# Shaping a minibinder against ribosomal-protein-alanine N-acetyltransferase

The target is ribosomal-protein-alanine N-acetyltransferase from Aquificota.

Target sequence: MGLRMAEVRDLLRVVEIEGASYSFPWSFSLFARELENPFSLFFVWEEEGEVVGYACYWLVEDEAYLANIAIDPSWRKRGLGRRLLEDSLERVRKMGAGEVVLEVRRGNRVALSLYRSVGFKVVGRRPRHYEDGEDAWVMRLKFQEVEDDGAGDYREAYGNSRGV

Starting binder sequence: RRKRNLEGALLEPFLSFLYEHMRKKMKGMSEEEGERLRQRLLAQHRERFEESLGGDPTEEEERILQRVLAFFRSVLEAAFRQAQAE

This is the structural model for those sequences.
């Protein structure tokens, strides 16, 4: 069904996906706190009645940070990661973000390629950022003023996840 | 994905992010500028909380909201003080 806001009922599935995706996963209680965090925009992605992915952003003023994103490994290679990313970026833009920043492992070529393809650019590096000592690339996407009503060029500033 | 911050209870990466982000943003601000920014952020997120309720908050919901806002204010104030010390 696509992108929606996360709810308490989603948390066990989110934690399962997180544990399958990351070596140092966020805990259940950490995700639960994100549901109560007014700075957080916490989305899930549904396919065939099942939550199969999530994205969590932090929006402070007009600056957003993509803190966590994953697709269930058994659902990968179907384009869902791109769709989740595009649709959540558009939602975050509509909520007032002028830019999004993220950090990604230096060696995560798949994620890096995906982020570049939707308009993120490398703007920095954090040495030894991850728990195992791997560096992070810092990437930024600026939403350039799609100035209007949404009749303009869609590709650069928002996704096409409008369900209307 | 942002790494965990060992200073936070339950490995609180958002609080670490908020502190660091606001410390950098508030560098060089006057007391008045810092207070205006804090008030704007708290008002923005009160509005989001209220929109999520679908109606007016109950008394209990309002107490919870005030406690949460006071906590976030204290984080923002600590970030401001650190920015001034640097």
């Amino acid at each position: 069904m696509g992108l929606r806001m996360a709810e308490v009922r989603d948390l066990l599935r989110v934690v399962e996906i997180e544990g399958a995706s990351y070596s140092f996963p966020w805990s259940f209680s950490l995700f639960a706190r994100e549901l109560e965090n007014p700075f957080s925009l916490f989305f899930v992605w549904e396919e065939e009645g099942e939550v199969v992915g999530y994205a969590c952003y932090w929006l402070v003023e007009d600056e957003a940070y993509l803190a966590n994103i994953a697709i269930d490994p058994s659902w990968r290679k179907r384009g869902l990661g791109r769709r989740l990313l595009e649709d959540s970026l558009e939602r975050v833009r509509k909520m007032g973000a002028g830019e999004v920043v993220l950090e990604v492992r230096r060696g995560n070529r798949v994620a890096l390629s995906l982020y570049r393809s939707v308009g993120f650019k490398v703007v920095g590096r954090r040495p030894r950022h991850y728990e195992d000592g791997e560096d992070a690339w810092v990437m930024r996407l600026k939403f350039q003023e799609v100035e209007d009503d949404g009749a303009g060029d869609y590709r650069e500033a928002y996704g096409n996840s409008r369900g209307v | 994905r942002r790494k965990r911050n060992l200073e936070g209870a339950l490995l609180e990466p958002f609080l670490s992010f908020l502190y660091e982000h606001m410390r950098k943003k508030m560098k060089g601000m006057s007391e008045e500028e810092g207070e205006r920014l804090r008030q704007r952020l708290l008002a923005q997120h009160r509005e989001r909380f209220e929109e999520s309720l679908g109606g007016d908050p109950t008394e209990e919901e309002e107490r919870i909201l005030q406690r949460v806002l006071a906590f976030f204010r204290s984080v923002l104030e600590a970030a401001f003080r650190q920015a001034q010390a640097e």

All structures and binding outcomes here are computed predictions, and none has been measured.

## The first two helices

Does Phe17→Trp, in the binder's first helix, reduce its affinity for the target?

Result: No, predicted affinity increases. Phenylalanine rests against the target's Trp58 and Tyr65. The larger indole keeps both partners and also reaches target Val60, probably covering this hydrophobic strand surface more fully. The candidate becomes the parent sequence, on which further changes are made.

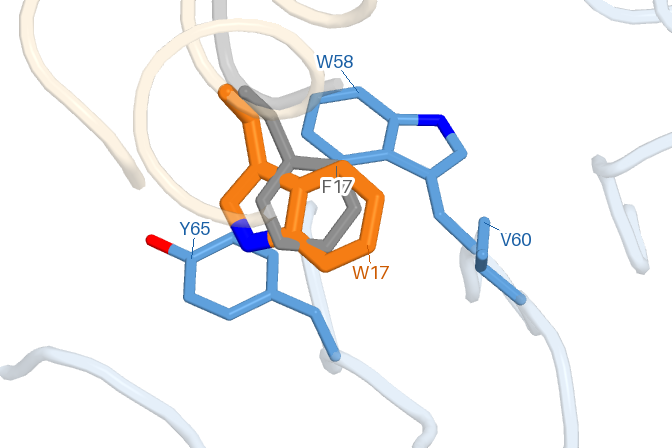
Phe17→Trp beside target Trp58, Val60 and Tyr65, with the old side chain gray, the new one orange and target residues blue. Each close-up shows one of several predicted models, with close polar atoms joined by dashes; some don't hold up in repeat predictions, and the text doesn't count them.

What's the binding outcome of Phe14→Tyr/His45→Phe?

Result: A predicted reduction. Position 14, in the first helix, still touches target Asn37, Phe39 and Trp58, and position 45, in the second, still meets target Pro38 and Phe39. Elsewhere, binder Arg2 loses its salt bridge to target Glu103, and binder Glu12 leaves target Arg33. These contacts do not reveal which change is responsible.

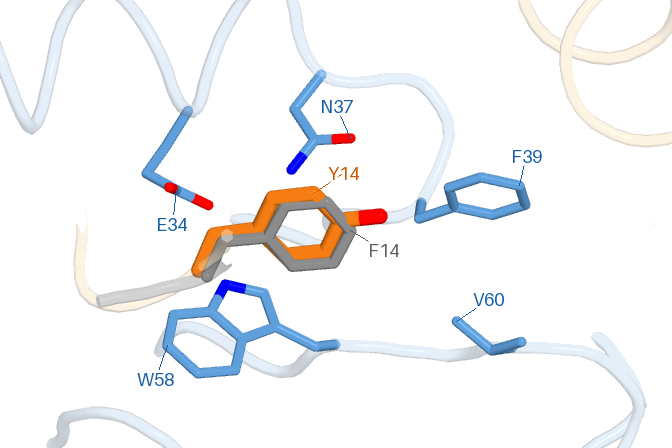
Phe14→Tyr among target Asn37, Phe39 and Trp58.

True or false: Trp17→His would cost the binder some of its binding.

Result: True, binding is lost in the model. The smaller, more polar ring keeps target Trp58 and Tyr65 but no longer reaches Val60, and binder Lys25 loses its salt bridge to target Glu63. Binder Leu18 and His21 pick up contact with that valine, apparently without making up the difference.

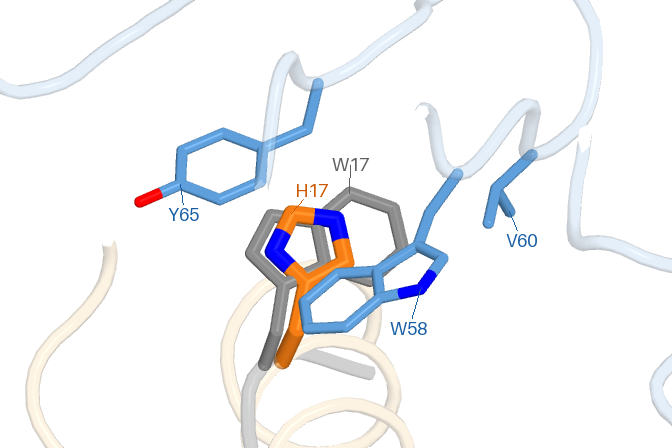
Trp17→His against target Trp58, Val60 and Tyr65.

Should Ser52→Met, in the second helix, be avoided?

Result: No, it boosts predicted binding. Serine has no lasting contact with the target, whereas the long, flexible methionine lies against target Glu36 and Pro38. It plausibly buries extra surface where a target helix gives way to a loop. Met52 joins Trp17 in the parent sequence.

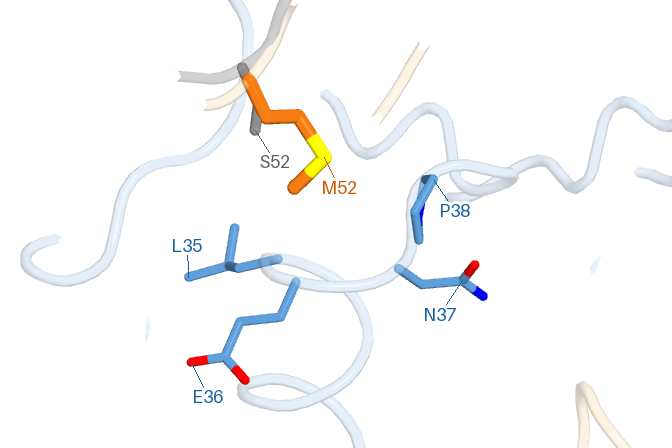
Ser52→Met near target Glu36, Asn37 and Pro38.

## The N-terminal loop and first helix

Does the Arg2→Met/Phe14→Thr variant lose affinity for the target?

Result: Yes, predicted affinity falls sharply. In the parent sequence, loop residue Arg2 touches target Tyr65 and pairs with Glu103, while binder Phe14 sits among target Asn37, Phe39 and Trp58. With both replaced, the binder cannot be placed reliably, so there are no new contacts to interpret.

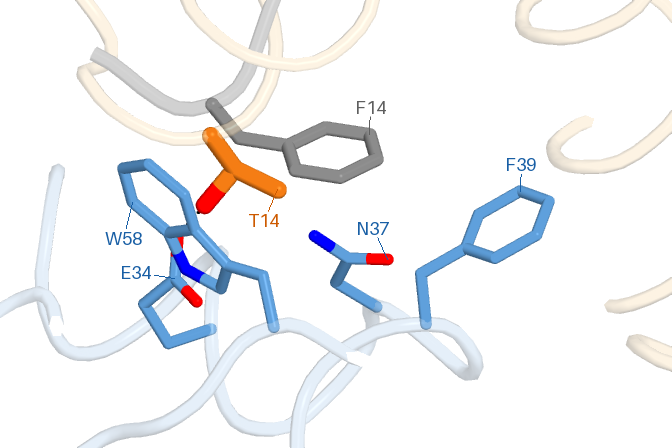
Phe14→Thr with target Asn37, Phe39 and Trp58.

Does Arg2→Met alone reduce the binder's affinity?

Result: No, computed affinity seems steady. Methionine gives up the contacts with target Tyr65 and Glu103 and touches target Ala67 instead. That salt bridge therefore looks dispensable, which points to Phe14→Thr, alone or in combination, as the source of the previous loss. Neutral changes like this one are not carried forward.

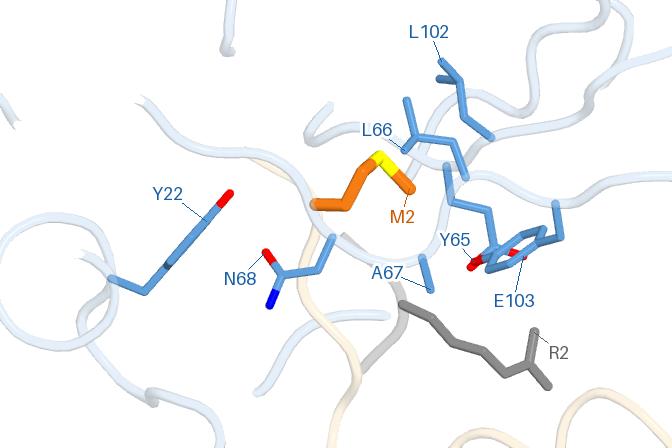
Arg2→Met near target Tyr65, Ala67 and Glu103, with the old binder laid onto the new pose.

What's the binding outcome of Trp17→Phe, now that Met52 is present?

Result: A large predicted reduction. Phenylalanine retains target Trp58 and Tyr65 but lets go of Val60, and binder His21 loses a hydrogen bond to target Glu63. In this parent sequence, the larger ring appears to help seat the first helix.

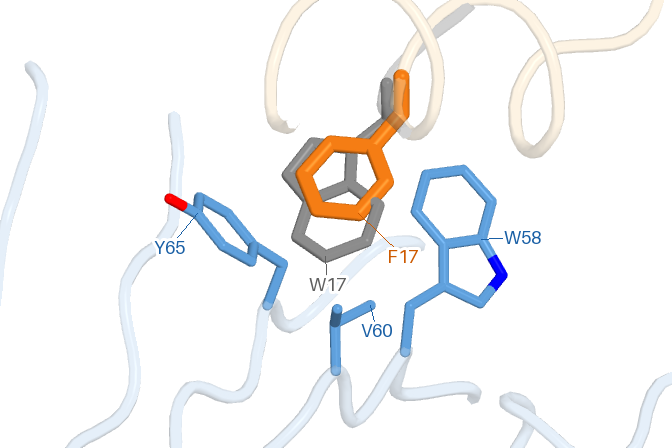
Trp17→Phe beside target Trp58, Val60 and Tyr65.

True or false: Glu20→Gln, in the first helix, would cost some binding.

Result: False; predicted binding is retained. Neither side chain engages the target consistently, which may explain why removing the charge matters little. The binder shifts and its Arg1 leaves target Tyr22, at no evident cost.

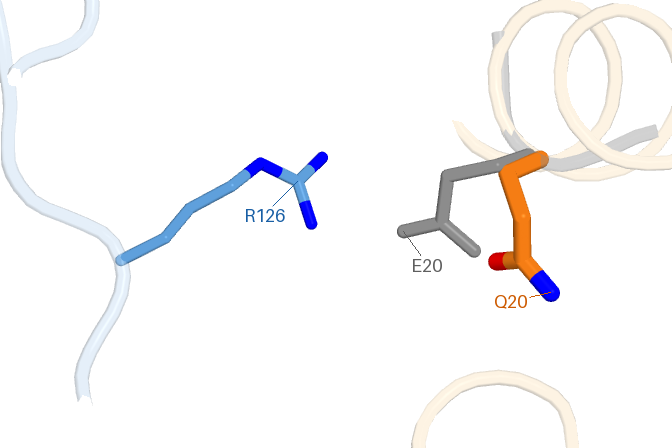
Glu20→Gln with target Arg126.

## Around the target's helix and Pro38–Phe39 loop

Should His45→Phe on its own be avoided?

Result: Not necessarily; it is predicted to be neutral. Either ring lies against target Pro38 and Phe39, and binder Phe49 now also meets that proline. This casts suspicion on Phe14→Tyr in the earlier pairing, although the parent sequence has changed since then.

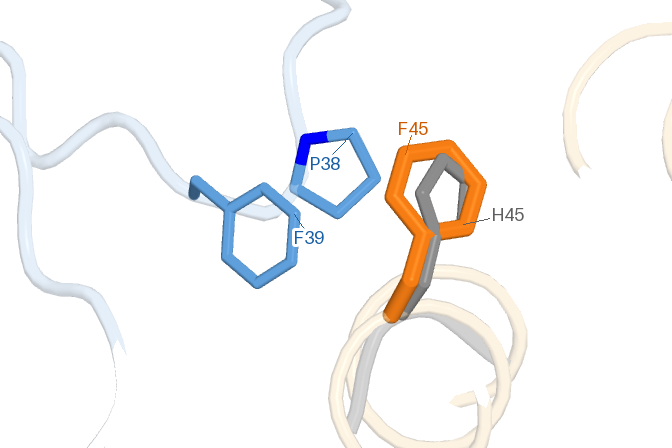
His45→Phe against target Pro38 and Phe39.

Does the Leu11→Ser/Phe49→Val variant lose affinity for the target?

Result: No, it gains a great deal of predicted affinity. In the binder's loop, Leu11 has no stable partner, but serine sits against target Arg33 and hydrogen-bonds to Glu34, a small polar group meeting a charged surface. In the second helix, valine settles onto target Pro38, which phenylalanine only grazes.

The binder also shifts: its Arg2 and Arg4 form salt bridges with target Glu36, its Asn5 backbone bonds to the same residue, and its Glu12 parts from target Arg33. The gain may owe much to this rearrangement, and neither change can take sole credit. Both enter the parent sequence.

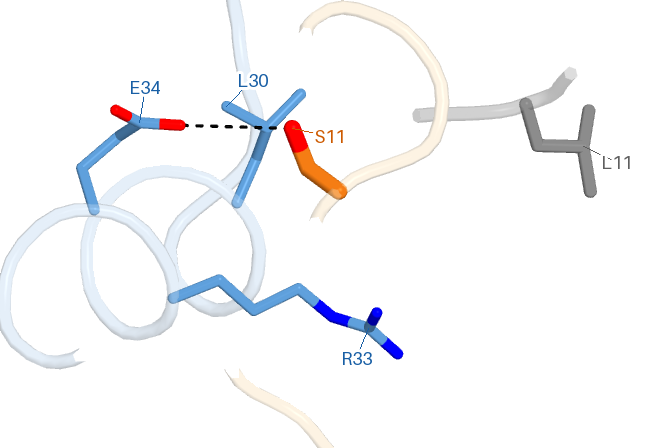
Leu11→Ser near target Leu30, Arg33 and Glu34, with the old binder laid onto the new pose.

Does Phe72→Leu, in the third helix, reduce the binder's affinity?

Result: No, modelled affinity holds steady. Leucine touches target Phe39 just as phenylalanine does, suggesting that a hydrophobic side chain suffices without an aromatic ring. The second helix gains some contacts and loses others.

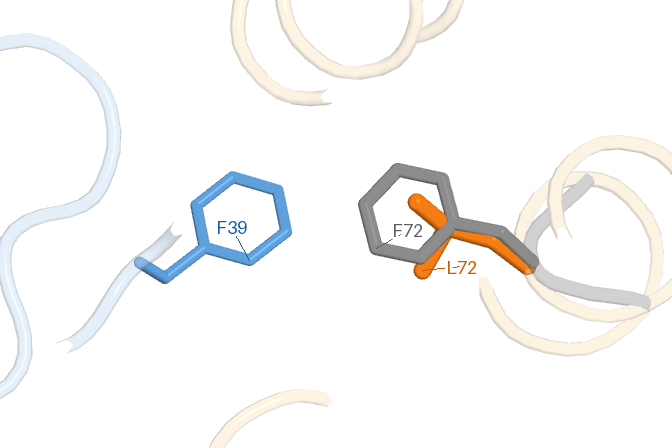
Phe72→Leu beside target Phe39.

What's the binding outcome of Phe14→Ile/Met52→Asn?

Result: A steep predicted reduction. The pair removes the ring lying on target Phe39 and Trp58 and shortens the side chain spanning target Glu36, Asn37 and Pro38. Lost hydrophobic packing is a reasonable guess, but the candidate yields no trustworthy bound structure, and the two effects cannot be separated.

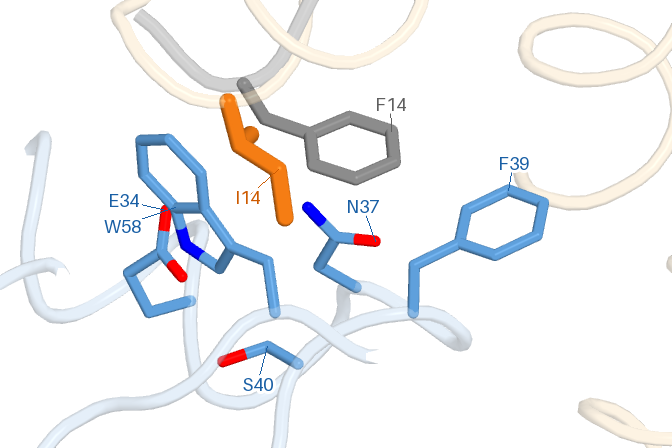
Phe14→Ile with target Asn37, Phe39 and Trp58.

True or false: Arg4→Leu would cost the binder some of its binding.

Result: False; binding is expected to hold. Arginine forms a salt bridge with target Glu36, which leucine merely brushes, and binder Arg2 loses its bridge there too. Attractive as these charge pairs look, they do not seem essential.

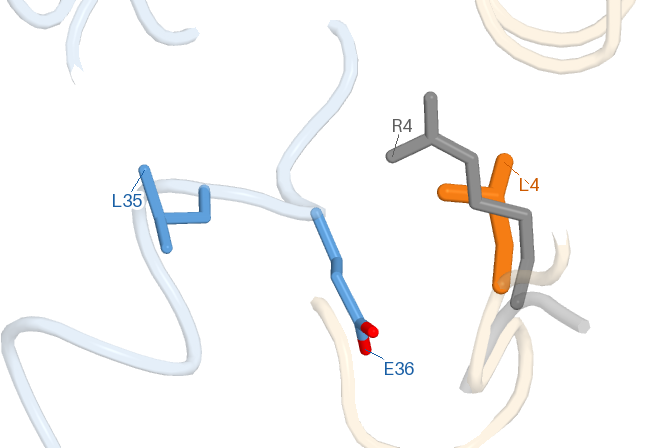
Arg4→Leu near target Leu35 and Glu36.

Should Leu10→Asp/Arg48→Asp be avoided?

Result: Yes, predicted binding drops heavily. From the second helix, Arg48 hydrogen-bonds to the backbone of target Pro38 and Leu59 and leans on Pro38 and Phe39. The short aspartate cannot donate those bonds and keeps only the proline packing. Binder position 10 loses its backbone bond to target Arg33, the pose moves, and the loop's polar links to target Glu36 disappear. Extra negative charge may also suit this acidic site poorly, though either change could dominate.

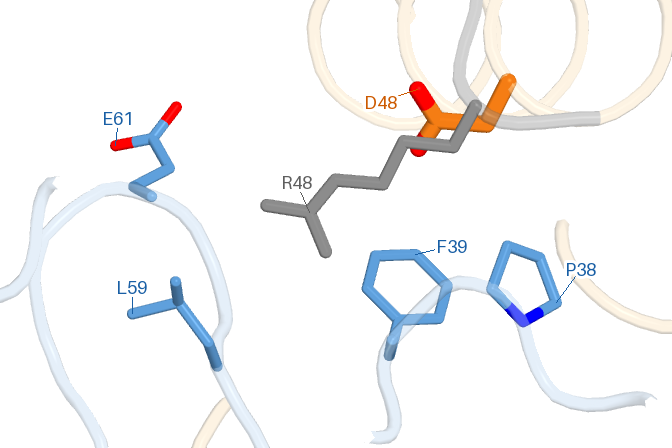
Arg48→Asp among target Pro38, Phe39, Leu59 and Glu61.

## The target's strands and their surroundings

Does the Trp17→Phe variant lose affinity with Ser11 and Val49 in place?

Result: No, predicted affinity is preserved. Phenylalanine again keeps target Trp58 and Tyr65 and gives up Val60, which binder His21 now touches. The same change is very costly in the earlier parent sequence, so the rearranged interface may depend less on the larger ring. The local contacts alone do not settle why, and Trp17 stays.

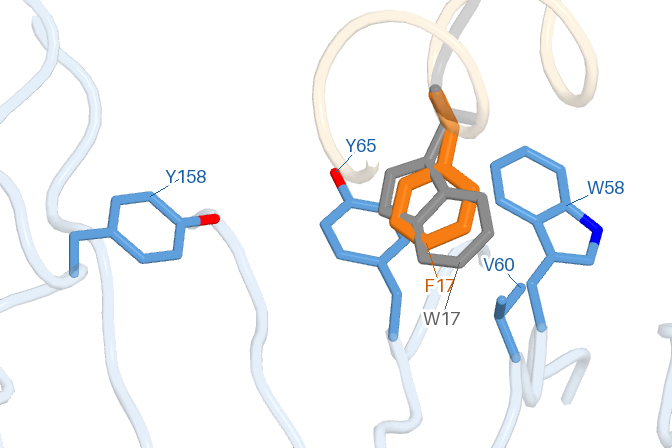
Trp17→Phe with target Trp58, Val60, Tyr65 and Tyr158.

Does Gly8→Phe/Phe14→Tyr reduce the binder's affinity?

Result: Yes, computed affinity decreases greatly. Binder Gly8 only skims target Arg33, and its bulky replacement finds no regular partner. Tyrosine keeps target Phe39 and Trp58 and adds Asn37, while binder Met52 leaves that asparagine and binder Asn5 loses its bond to target Glu36. The loop may need glycine's flexibility, the added hydroxyl may fit poorly, or both.

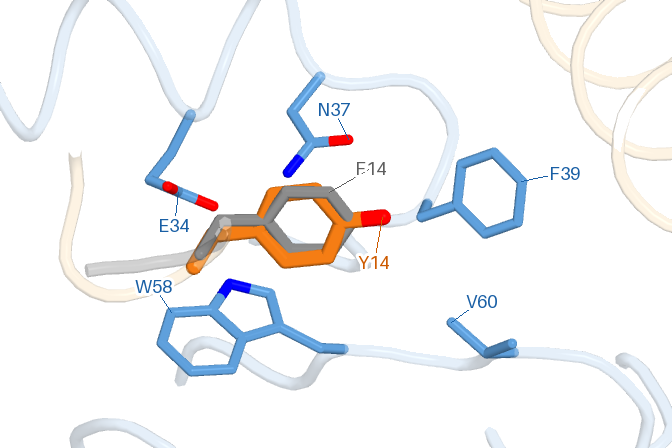
Phe14→Tyr beside target Asn37, Phe39 and Trp58.

What's the binding outcome of Arg4→Glu/Leu10→Ala?

Result: A large reduction in the model. Glutamate loses the salt bridge to target Glu36, and alanine scarcely reaches target Arg33, without the former backbone bond. Binder Arg2, Asn5 and Ala9 also release target Glu36. Since leucine is tolerated at position 4, the missing bridge is an unlikely explanation by itself; charge repulsion or the removal of Leu10 is more plausible.

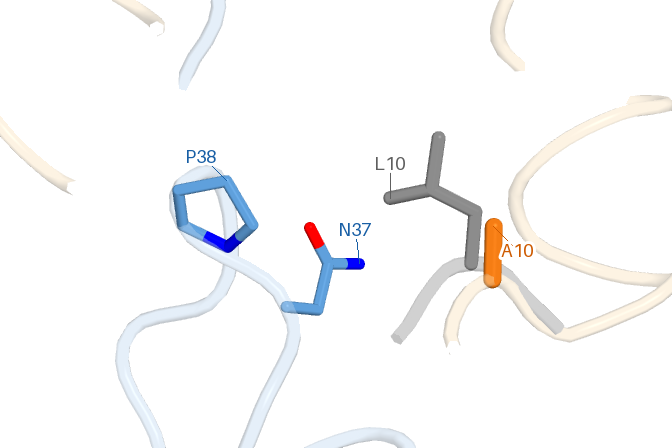
Leu10→Ala with target Asn37 and Pro38.

True or false: Gln44→Tyr, in the second helix, would cost some binding.

Result: False; predicted binding stays about level. Tyrosine preserves glutamine's contact with target Phe39 and its bond to the Glu61 backbone, then adds packing against target Val60 and Glu61 and a bond to the Leu59 backbone. Meanwhile, binder Arg48 loses target Phe39 and Leu59, and binder Leu18 loses target Val60. The ring seems mainly to take over its neighbors' work.

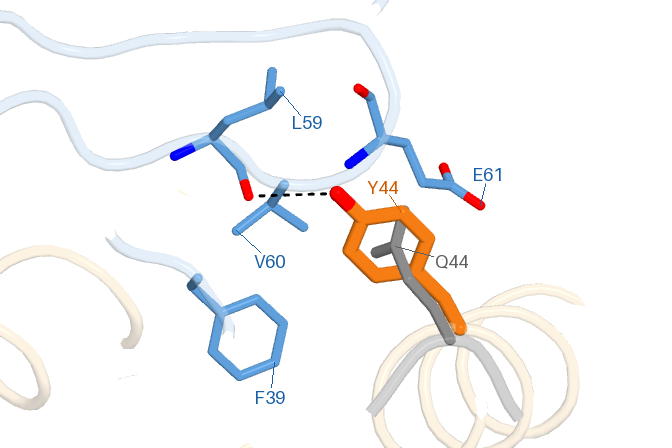
Gln44→Tyr among target Phe39, Leu59, Val60 and Glu61.

## The whole interface

The best candidate overall carries Leu11→Ser/Phe17→Trp/Phe49→Val/Ser52→Met. It is predicted to bind far better than the starting binder, and its interface is modelled with confidence.

Final binder sequence: RRKRNLEGALSEPFLSWLYEHMRKKMKGMSEEEGERLRQRLLAQHRERVEEMLGGDPTEEEERILQRVLAFFRSVLEAAFRQAQAE

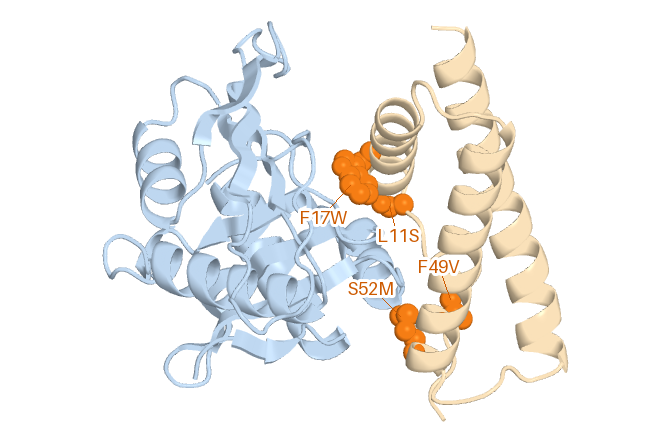
The final complex, with the target pale blue, the binder pale orange and side chains that differ from the start as orange spheres.

The predictions favor an aromatic center, with binder Phe14 on target Phe39 and Trp58, and binder Trp17 across target Trp58, Val60 and Tyr65. Every candidate replacing Phe14 fares worse, though each carries a second change. Tryptophan is the safest choice at position 17, where phenylalanine matches it only with Ser11 and Val49 present.

Around that center, they favor a long hydrophobic side chain at binder position 52 and the pairing of small, polar Ser11 at target Glu34 with compact Val49 at target Pro38. Binder Gly8, Leu10 and the hydrogen-bond donor Arg48 look worth keeping, while acidic residues at positions 4, 10 and 48 look best avoided, all on the evidence of paired changes. Binder positions 2, 4, 20, 44, 45 and 72 each accept at least one alternative with little effect on predicted binding.